# Substitutions in a minibinder against a Hymenobacter heavy metal sensor

The target is a periplasmic heavy metal sensor from Hymenobacter.

Target sequence: MTKGLFIGLLLAVAGCHPGPAEPTEAQRAAQMRRRVLALHDSTMLHMDALTRERQRLEKLLTQLDTTDARHRARLRRLHGALVAADTTMTHWMRTYQEPDTALLSPHQYVDFWTTEEAELRALARQMGRALDSAATVGP

Starting binder: MPFEGFHLPSARAAVFFFEYLYYQGRFAKGPEELREILDFYRELRERFFKKYGDSPEAEEARRLFREHEREFLELLERLSR

Structure prediction before any mutation:
């Protein structure tokens, strides 16, 4: 029953093996991992711009005439958004830890990468908004 | 910035993060802050080569590390005057 049954089941599965049209959950998780790391790479490309824009806005804030409170509040809001995007990315890097695949089911591993992808897409949008908004302020 | 628990998830992202640290150092407000950034940079450089030393990015990273470190040391000298 034990070894003979397993061998028989393997042969039956091999005989009914479909074409390679559908990835396994393990293959899907690997594809998602590659996509998440590529998204992180593309988002990281702009981290130095966050620093440069933050510094530019800090300089503008020190030079601003204090009688324009609305403009000062806008600059502080834009600066804060740049700081927040920076902090969110470095926090992700500090907390990022790939789970051991031996400890998770394939479904749980897919769920892990699904969550990571959603976080990075939100961060990429946050960063893009912060940089685009800062760009509306001239020198 | 603490060294432990900070992860470089890919060789490409690491190269971009070294560029980010370079700009952090360029805008350092004094020699103490710049020294802290340089120490962190050097620790991450060692981790990079341990994990990604055989990667396609390693040659680019070697050039960047030499250039960035030279510039950090020059800036540190100027800030310490």
């Amino acid at each position: 029953m034990t070894k003979g049954l397993f061998i028989g089941l393997l042969l039956a599965v091999a005989g009914c093996h479909p074409g390679p049209a559908e990835p396994t959950e393990a293959q899907r998780a690997a594809q998602m991992r590659r996509r998440v790391l590529a998204l992180h790479d593309s988002t990281m490309l702009h981290m130095d711009a966050l620093t440069r824009e933050r510094q530019r806005l800090e300089k503008l804030l020190t030079q601003l005439d204090t009688t324009d409170a609305r403009h000062r509040a806008r600059l502080r809001r834009l600066h804060g958004a740049l700081v927040a995007a920076d902090t969110t990315m470095t926090h992700w890097m500090r907390t990022y830890q790939e789970p051991d695949t031996a400890l998770l089911s394939p479904h749980q591993y897919v769920d892990f990468w699904t969550t990571e992808e959603a976080e990075l897409r939100a961060l990429a949008r946050q960063m893009g908004r912060a940089l685009d908004s800062a760009a509306t302020v001239g020198p | 910035m603490p060294f432990e628990g900070f992860h470089l998830p890919s060789a490409r992202a690491a190269v971009f993060f070294f560029e980010y640290l370079y700009y952090q150092g360029r805008f350092a407000k004094g020699p103490e802050e710049l020294r802290e950034i340089l120490d962190f940079y050097r620790e991450l450089r060692e981790r990079f080569f341990k994990k990604y030393g055989d990667s396609p990015e390693a040659e680019e990273a070697r050039r960047l590390f030499r250039e960035h470190e030279r510039e950090f040391l020059e800036l540190l000298e100027r800030l310490s005057r």

Every structure here is computed, and every binding outcome is judged from those predicted interfaces rather than measured.

## Round 1: H7S and Q24L

The binder's loop residue H7 packs on target Y96 and hydrogen-bonds to the backbone of M93 and Y96, while Q24, in the binder's first helix, hydrogen-bonds to target T51. As a result of H7S and Q24L, much of the predicted affinity is lost. No reliable pose emerges. Serine offers less packing surface and leucine's side chain cannot hydrogen-bond, so either could be responsible.

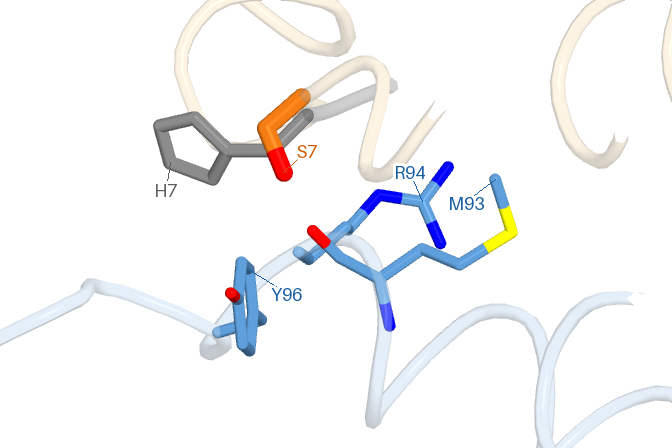
H7S overlaid on the parent's pose near target M93, R94 and Y96, with the old side chain gray, the new one orange and target residues blue. In every panel, a dashed line is a polar contact in that particular model; some don't hold up in repeat predictions, and the text doesn't count them.

## Round 2: G5P and P9R

In the same binder loop, G5 grazes target M93 and R94, and P9 rests on target H40 and Y96. The predicted consequence of G5P and P9R is greatly weakened binding. The binder finds no convincing placement. Moving a proline may reshape the loop, or arginine may fit poorly against the target's rings.

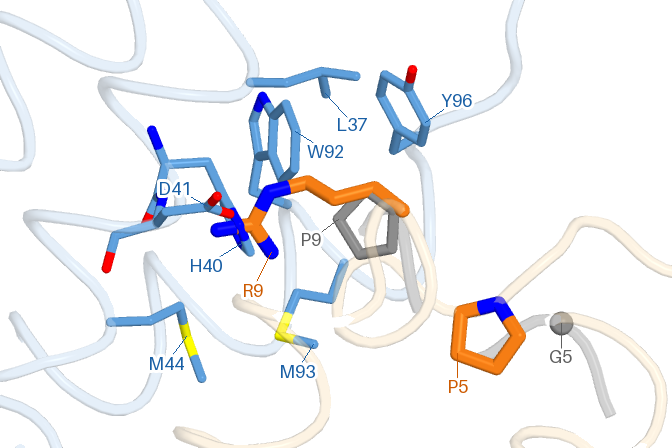
P9R and G5P overlaid on the parent's pose near target H40, M93 and Y96.

## Round 3: P2Q and Y20K

Binder P2 only brushes target R94, whereas the helical Y20 packs on target M47 and D86 and hydrogen-bonds to D86. With P2Q and Y20K, modelled affinity decreases sharply. The pose becomes uncertain. Losing tyrosine's ring is the likelier cause, though the pair is not separated.

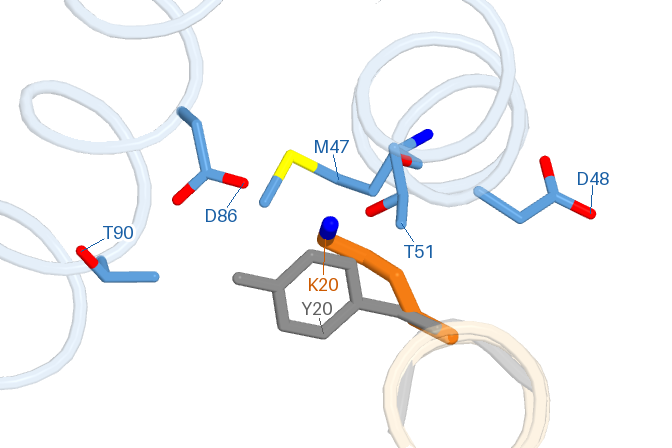
Y20K overlaid on the parent's pose near target M47 and D86.

## Round 4: P9A and F17Y

Binder P9 sits against target H40 and Y96, and the helical F17 against target M44 and M93. As a result of P9A and F17Y, predicted affinity falls steeply, leaving no trustworthy pose. Alanine may loosen the loop, or the added hydroxyl may be unwelcome between methionines.

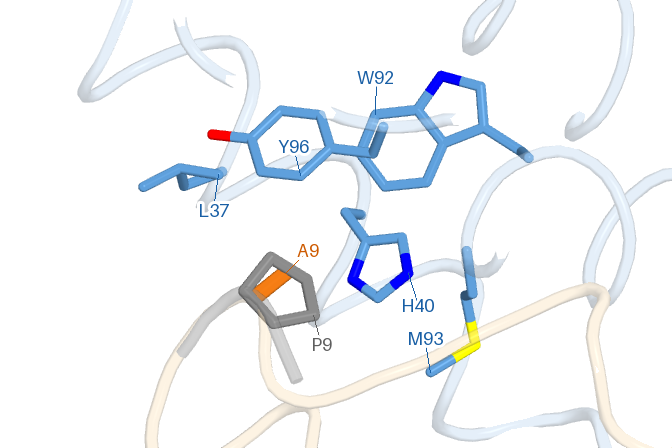
P9A overlaid on the parent's pose near target H40, W92 and Y96.

## Round 5: H7S and F27N

Binder H7 holds the target at M93 and Y96, while the helical F27 lies across target T51, R52 and Q55. The computed consequence of H7S and F27N is far weaker binding. The complex is not confidently modelled. Both substitutions remove a packing ring, and since H7S again has a partner, its own cost is unknown.

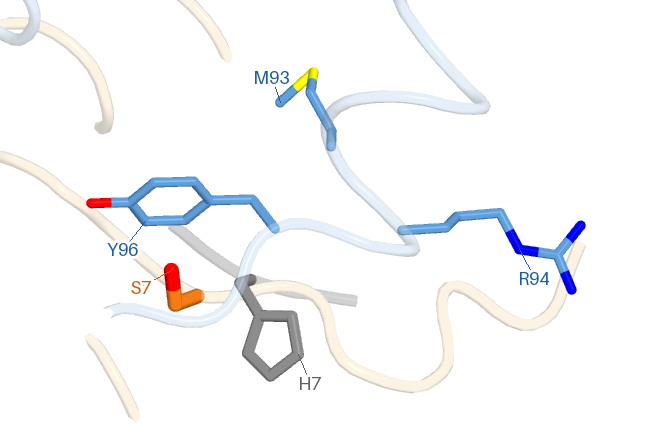
H7S with target M93, R94 and Y96.

## Round 6: E19A and K29L

Binder E19 barely reaches target D48, and K29, in the loop after the first helix, forms a salt bridge with target E58. With E19A and K29L, affinity is expected to drop heavily. No dependable pose appears. The missing salt bridge is a plausible but unproven cause.

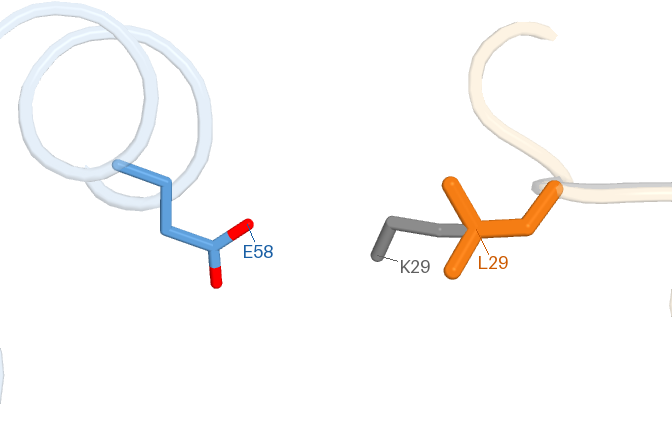
K29L overlaid on the parent's pose near target E58.

## Round 7: A13H

The binder's helical A13 packs on target D41 and hydrogen-bonds to it through its backbone. As a result of A13H, a large share of predicted affinity is lost. The binder has no clear placement. The helix probably lies too close to the target here to admit a ring.

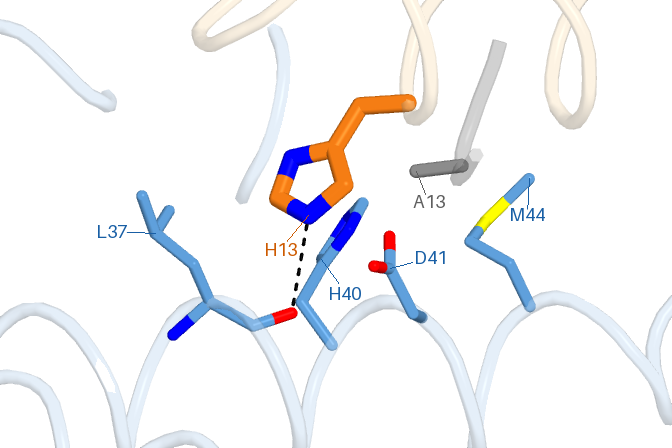
A13H with target H40, D41 and M44.

## Round 8: H7D and G53P

Binder H7 grips target M93 and Y96, while G53, in a binder loop, makes no lasting target contact. The predicted consequence of H7D and G53P is weakened binding.

The pose shifts, and neither new residue steadily touches the target. Binder P9 trades target H40 and Y96 for Q97, binder F6 leaves target M93, and binder R12 approaches the like-charged target R33. Aspartate may be a poor partner for backbone carbonyls, although G53P could also contribute.

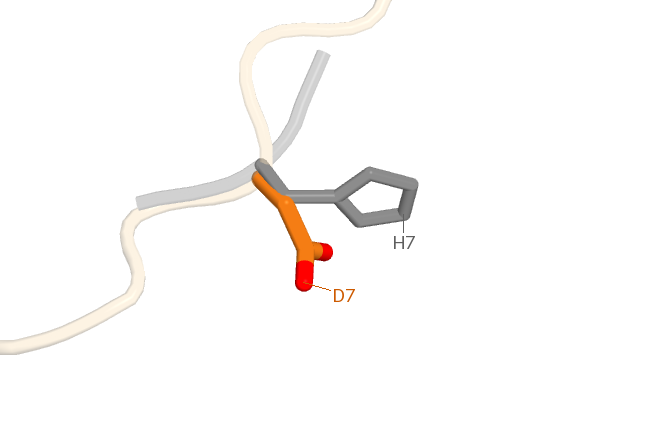
H7D with the parent overlaid on the new pose, and no target residue close enough to draw.

## Round 9: A13L and F16W

Binder A13 sits against target D41, and F16, a helical turn away, packs on target D41, M44 and L45. With A13L and F16W, modelled affinity decreases drastically, and no credible pose remains. Both add bulk, and crowding at position 13 would agree with A13H.

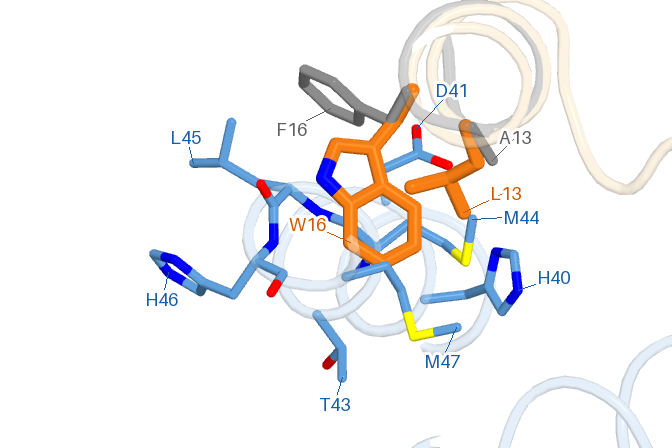
F16W and A13L overlaid on the parent's pose near target D41, M44 and L45.

## Round 10: Y23V

The binder's helical Y23 packs on target D48, T51 and R52. As a result of Y23V, predicted affinity is gained, and this variant becomes the parent. Valine touches the same residues, so the contacts do not explain the gain. A compact side chain may simply fit more easily.

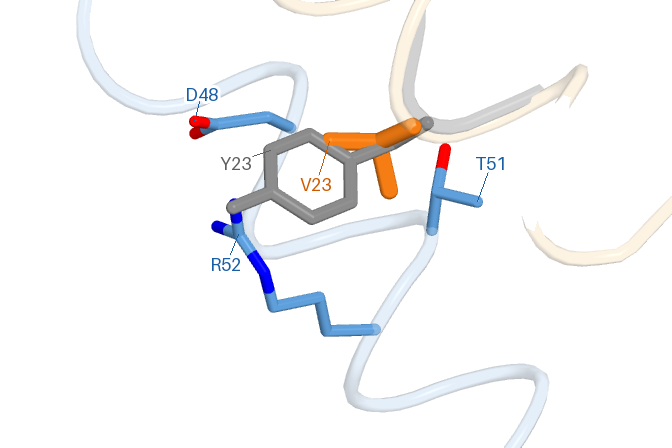
Y23V with target D48, T51 and R52.

## Round 11: H7K and F16Y

Binder H7 packs on target Y96 and bonds to the backbone of M93 and Y96, while binder F16 covers target D41, M44 and L45. The computed consequence of H7K and F16Y is strengthened binding, and both are carried forward.

K7 keeps histidine's contacts, adding packing on target M93 and a hydrogen bond to the backbone of target R94. Y16 keeps phenylalanine's partners. Lysine's reach and positive charge may suit the carbonyls where this target helix ends, but the credit cannot be divided.

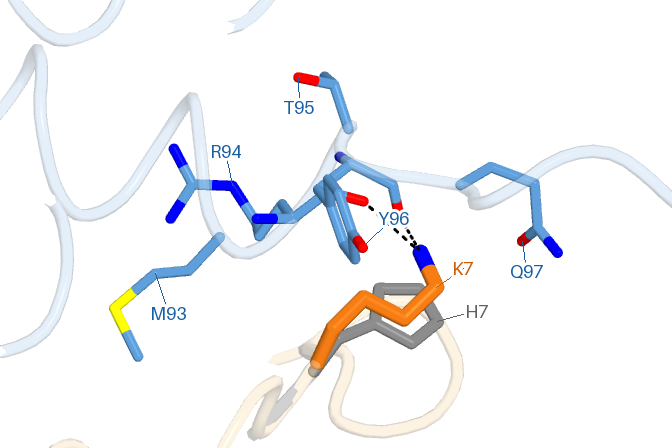
H7K with target M93, R94 and Y96.

## Round 12: A13S

Binder A13 now packs on target D41 and M44, with its backbone bond to D41 intact. With A13S, affinity is expected to stay about level, so the parent is kept. Serine adds hydrogen bonds to target H40 and D41. It is apparently small enough to fit, but the bonds may only repay the cost of taking its hydroxyl out of water.

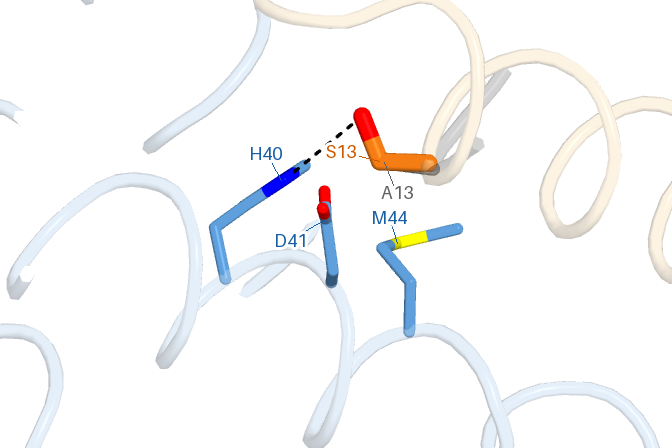
A13S with target H40, D41 and M44.

## Round 13: F27L

Binder F27 rests on target R52 and Q55. As a result of F27L, predicted affinity is sharply reduced. Leucine reaches only Q55, and binder Q24 switches its hydrogen bond from target R54 to T51. A flat ring probably lies against arginine better than leucine can, which also fits the round containing F27N.

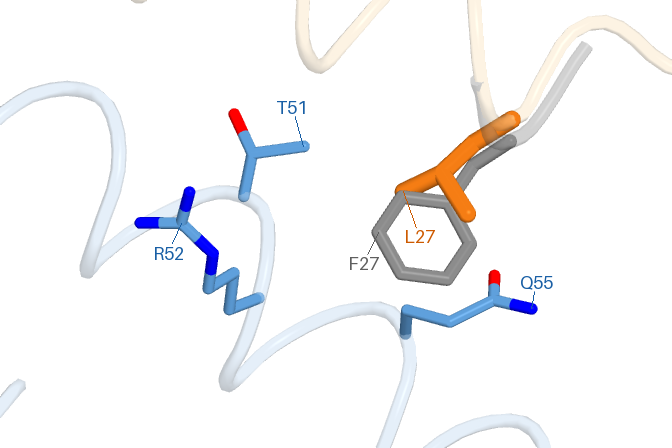
F27L with target T51, R52 and Q55.

## Round 14: P9N and A13T

Binder P9 nestles against target H40, W92 and Y96, and binder A13 against target D41 and M44. The modelled consequence of P9N and A13T is much weaker binding.

The binder shifts: N9 bonds to the backbone of target R94, and T13 packs on target W92 and Y96. Binder K7 loses its bonds to target M93 and R94. Either the loss of proline's rigidity or threonine's branching could dislodge the parent's arrangement.

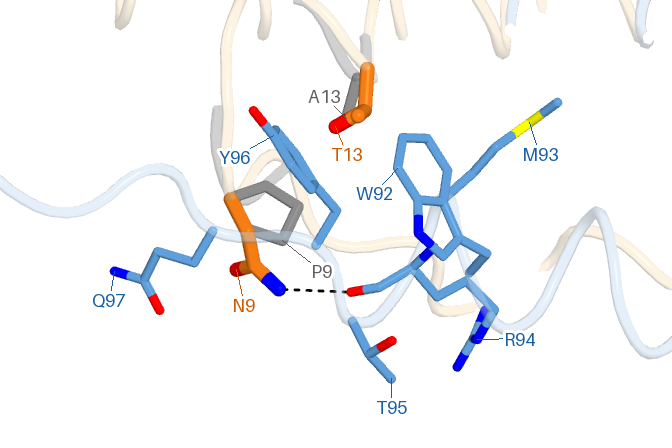
P9N and A13T near target W92, R94 and Y96, with the parent overlaid on the new pose.

## Round 15: M1E and E19R

Neither the binder's terminal M1 nor its helical E19 steadily contacts the target in this parent. With M1E and E19R, predicted affinity increases, and the pair joins the parent.

E1 stays clear of the target, while R19 just reaches target D48. Binder P9 gains packing on target L37, and binder Y20 on D48. Replacing a negative charge with a positive one near an aspartate plausibly helps, though neither substitution is tested alone.

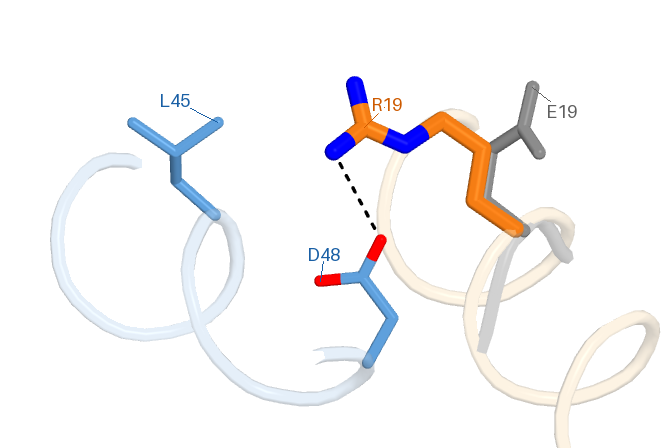
E19R with target L45 and D48.

## Round 16: K29I

Binder K29 now only skims target E58. As a result of K29I, modelled affinity is lost. Isoleucine grazes target Q55 instead, and the pose shifts, costing binder K7 its bonds to target M93 and R94. Even a loose charge pairing may help position the binder, consistent with the round containing K29L.

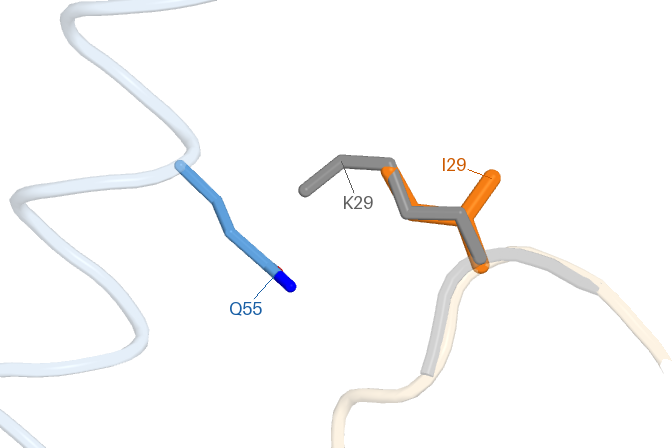
K29I near target Q55, with the parent overlaid on the new pose.

## Round 17: S10Q

Binder S10, just before the first helix, hydrogen-bonds to target D41. The predicted consequence of S10Q is weakened binding. Glutamine keeps a bond to D41 and adds packing on target L37 and D41, while binder Y20 loses touch with target D48. The contacts give no clear explanation, but a longer side chain may cost more to hold still.

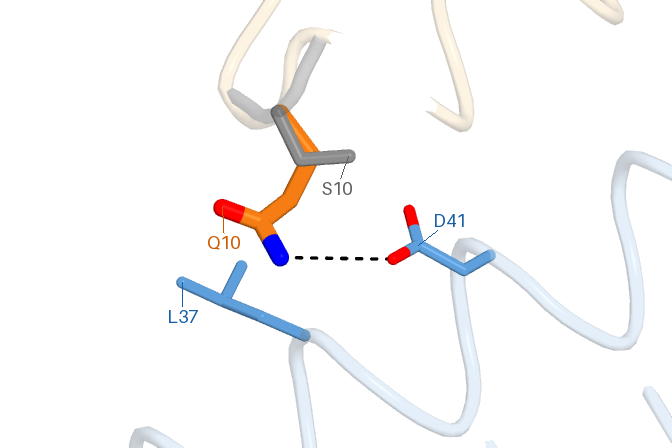
S10Q with target L37 and D41.

## Round 18: E1Y and G5K

Binder E1 has no stable target contact, and G5 brushes target M93 and R94. With E1Y and G5K, computed affinity will probably stay put, and the parent stands. The contacts are essentially unchanged, suggesting both positions are peripheral.

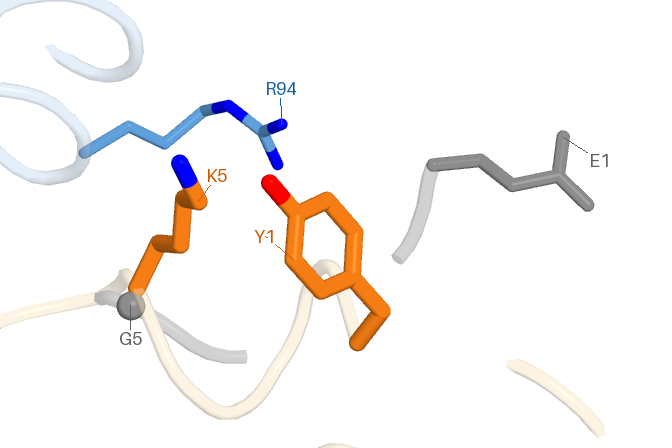
G5K and E1Y with target R94.

## The best design

The best design carries M1E, H7K, F16Y, E19R and Y23V. It is predicted to bind far better than the start, with a confidently modelled interface.

Final binder: EPFEGFKLPSARAAVYFFRYLYVQGRFAKGPEELREILDFYRELRERFFKKYGDSPEAEEARRLFREHEREFLELLERLSR

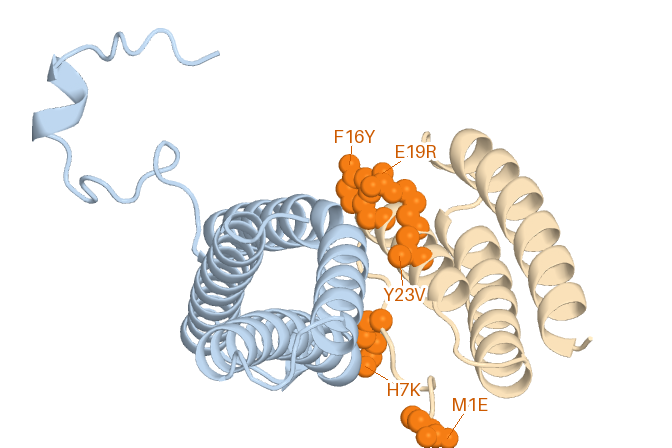
The final complex, with the target pale blue, the binder pale orange and side chains that differ from the start as orange spheres.

## What this target wants

The predictions favor a binder loop that hugs target M93 through Y96, with F6 packing, K7 hydrogen-bonding to the backbone, and P9 against target H40, W92 and Y96. Every variant lacking P9, or with serine or aspartate at position 7, fares worse, though each carries a second change.

Near target D41, they favor small residues: serine at binder position 10, and alanine or serine at 13, where anything larger is best avoided. Along the helix, the best design uses aromatic Y16, F17 and Y20 to cover target M44, L45, M47 and M93, with Y20 also bonding to target D86.

Farther along, the models prefer compact valine to tyrosine at binder position 23, and phenylalanine to leucine at 27, against target R52. They favor lysine over hydrophobic residues at 29, near target E58, and more tentatively arginine at 19, near target D48. Extra contacts alone, as A13S and S10Q show, do not ensure better predicted binding.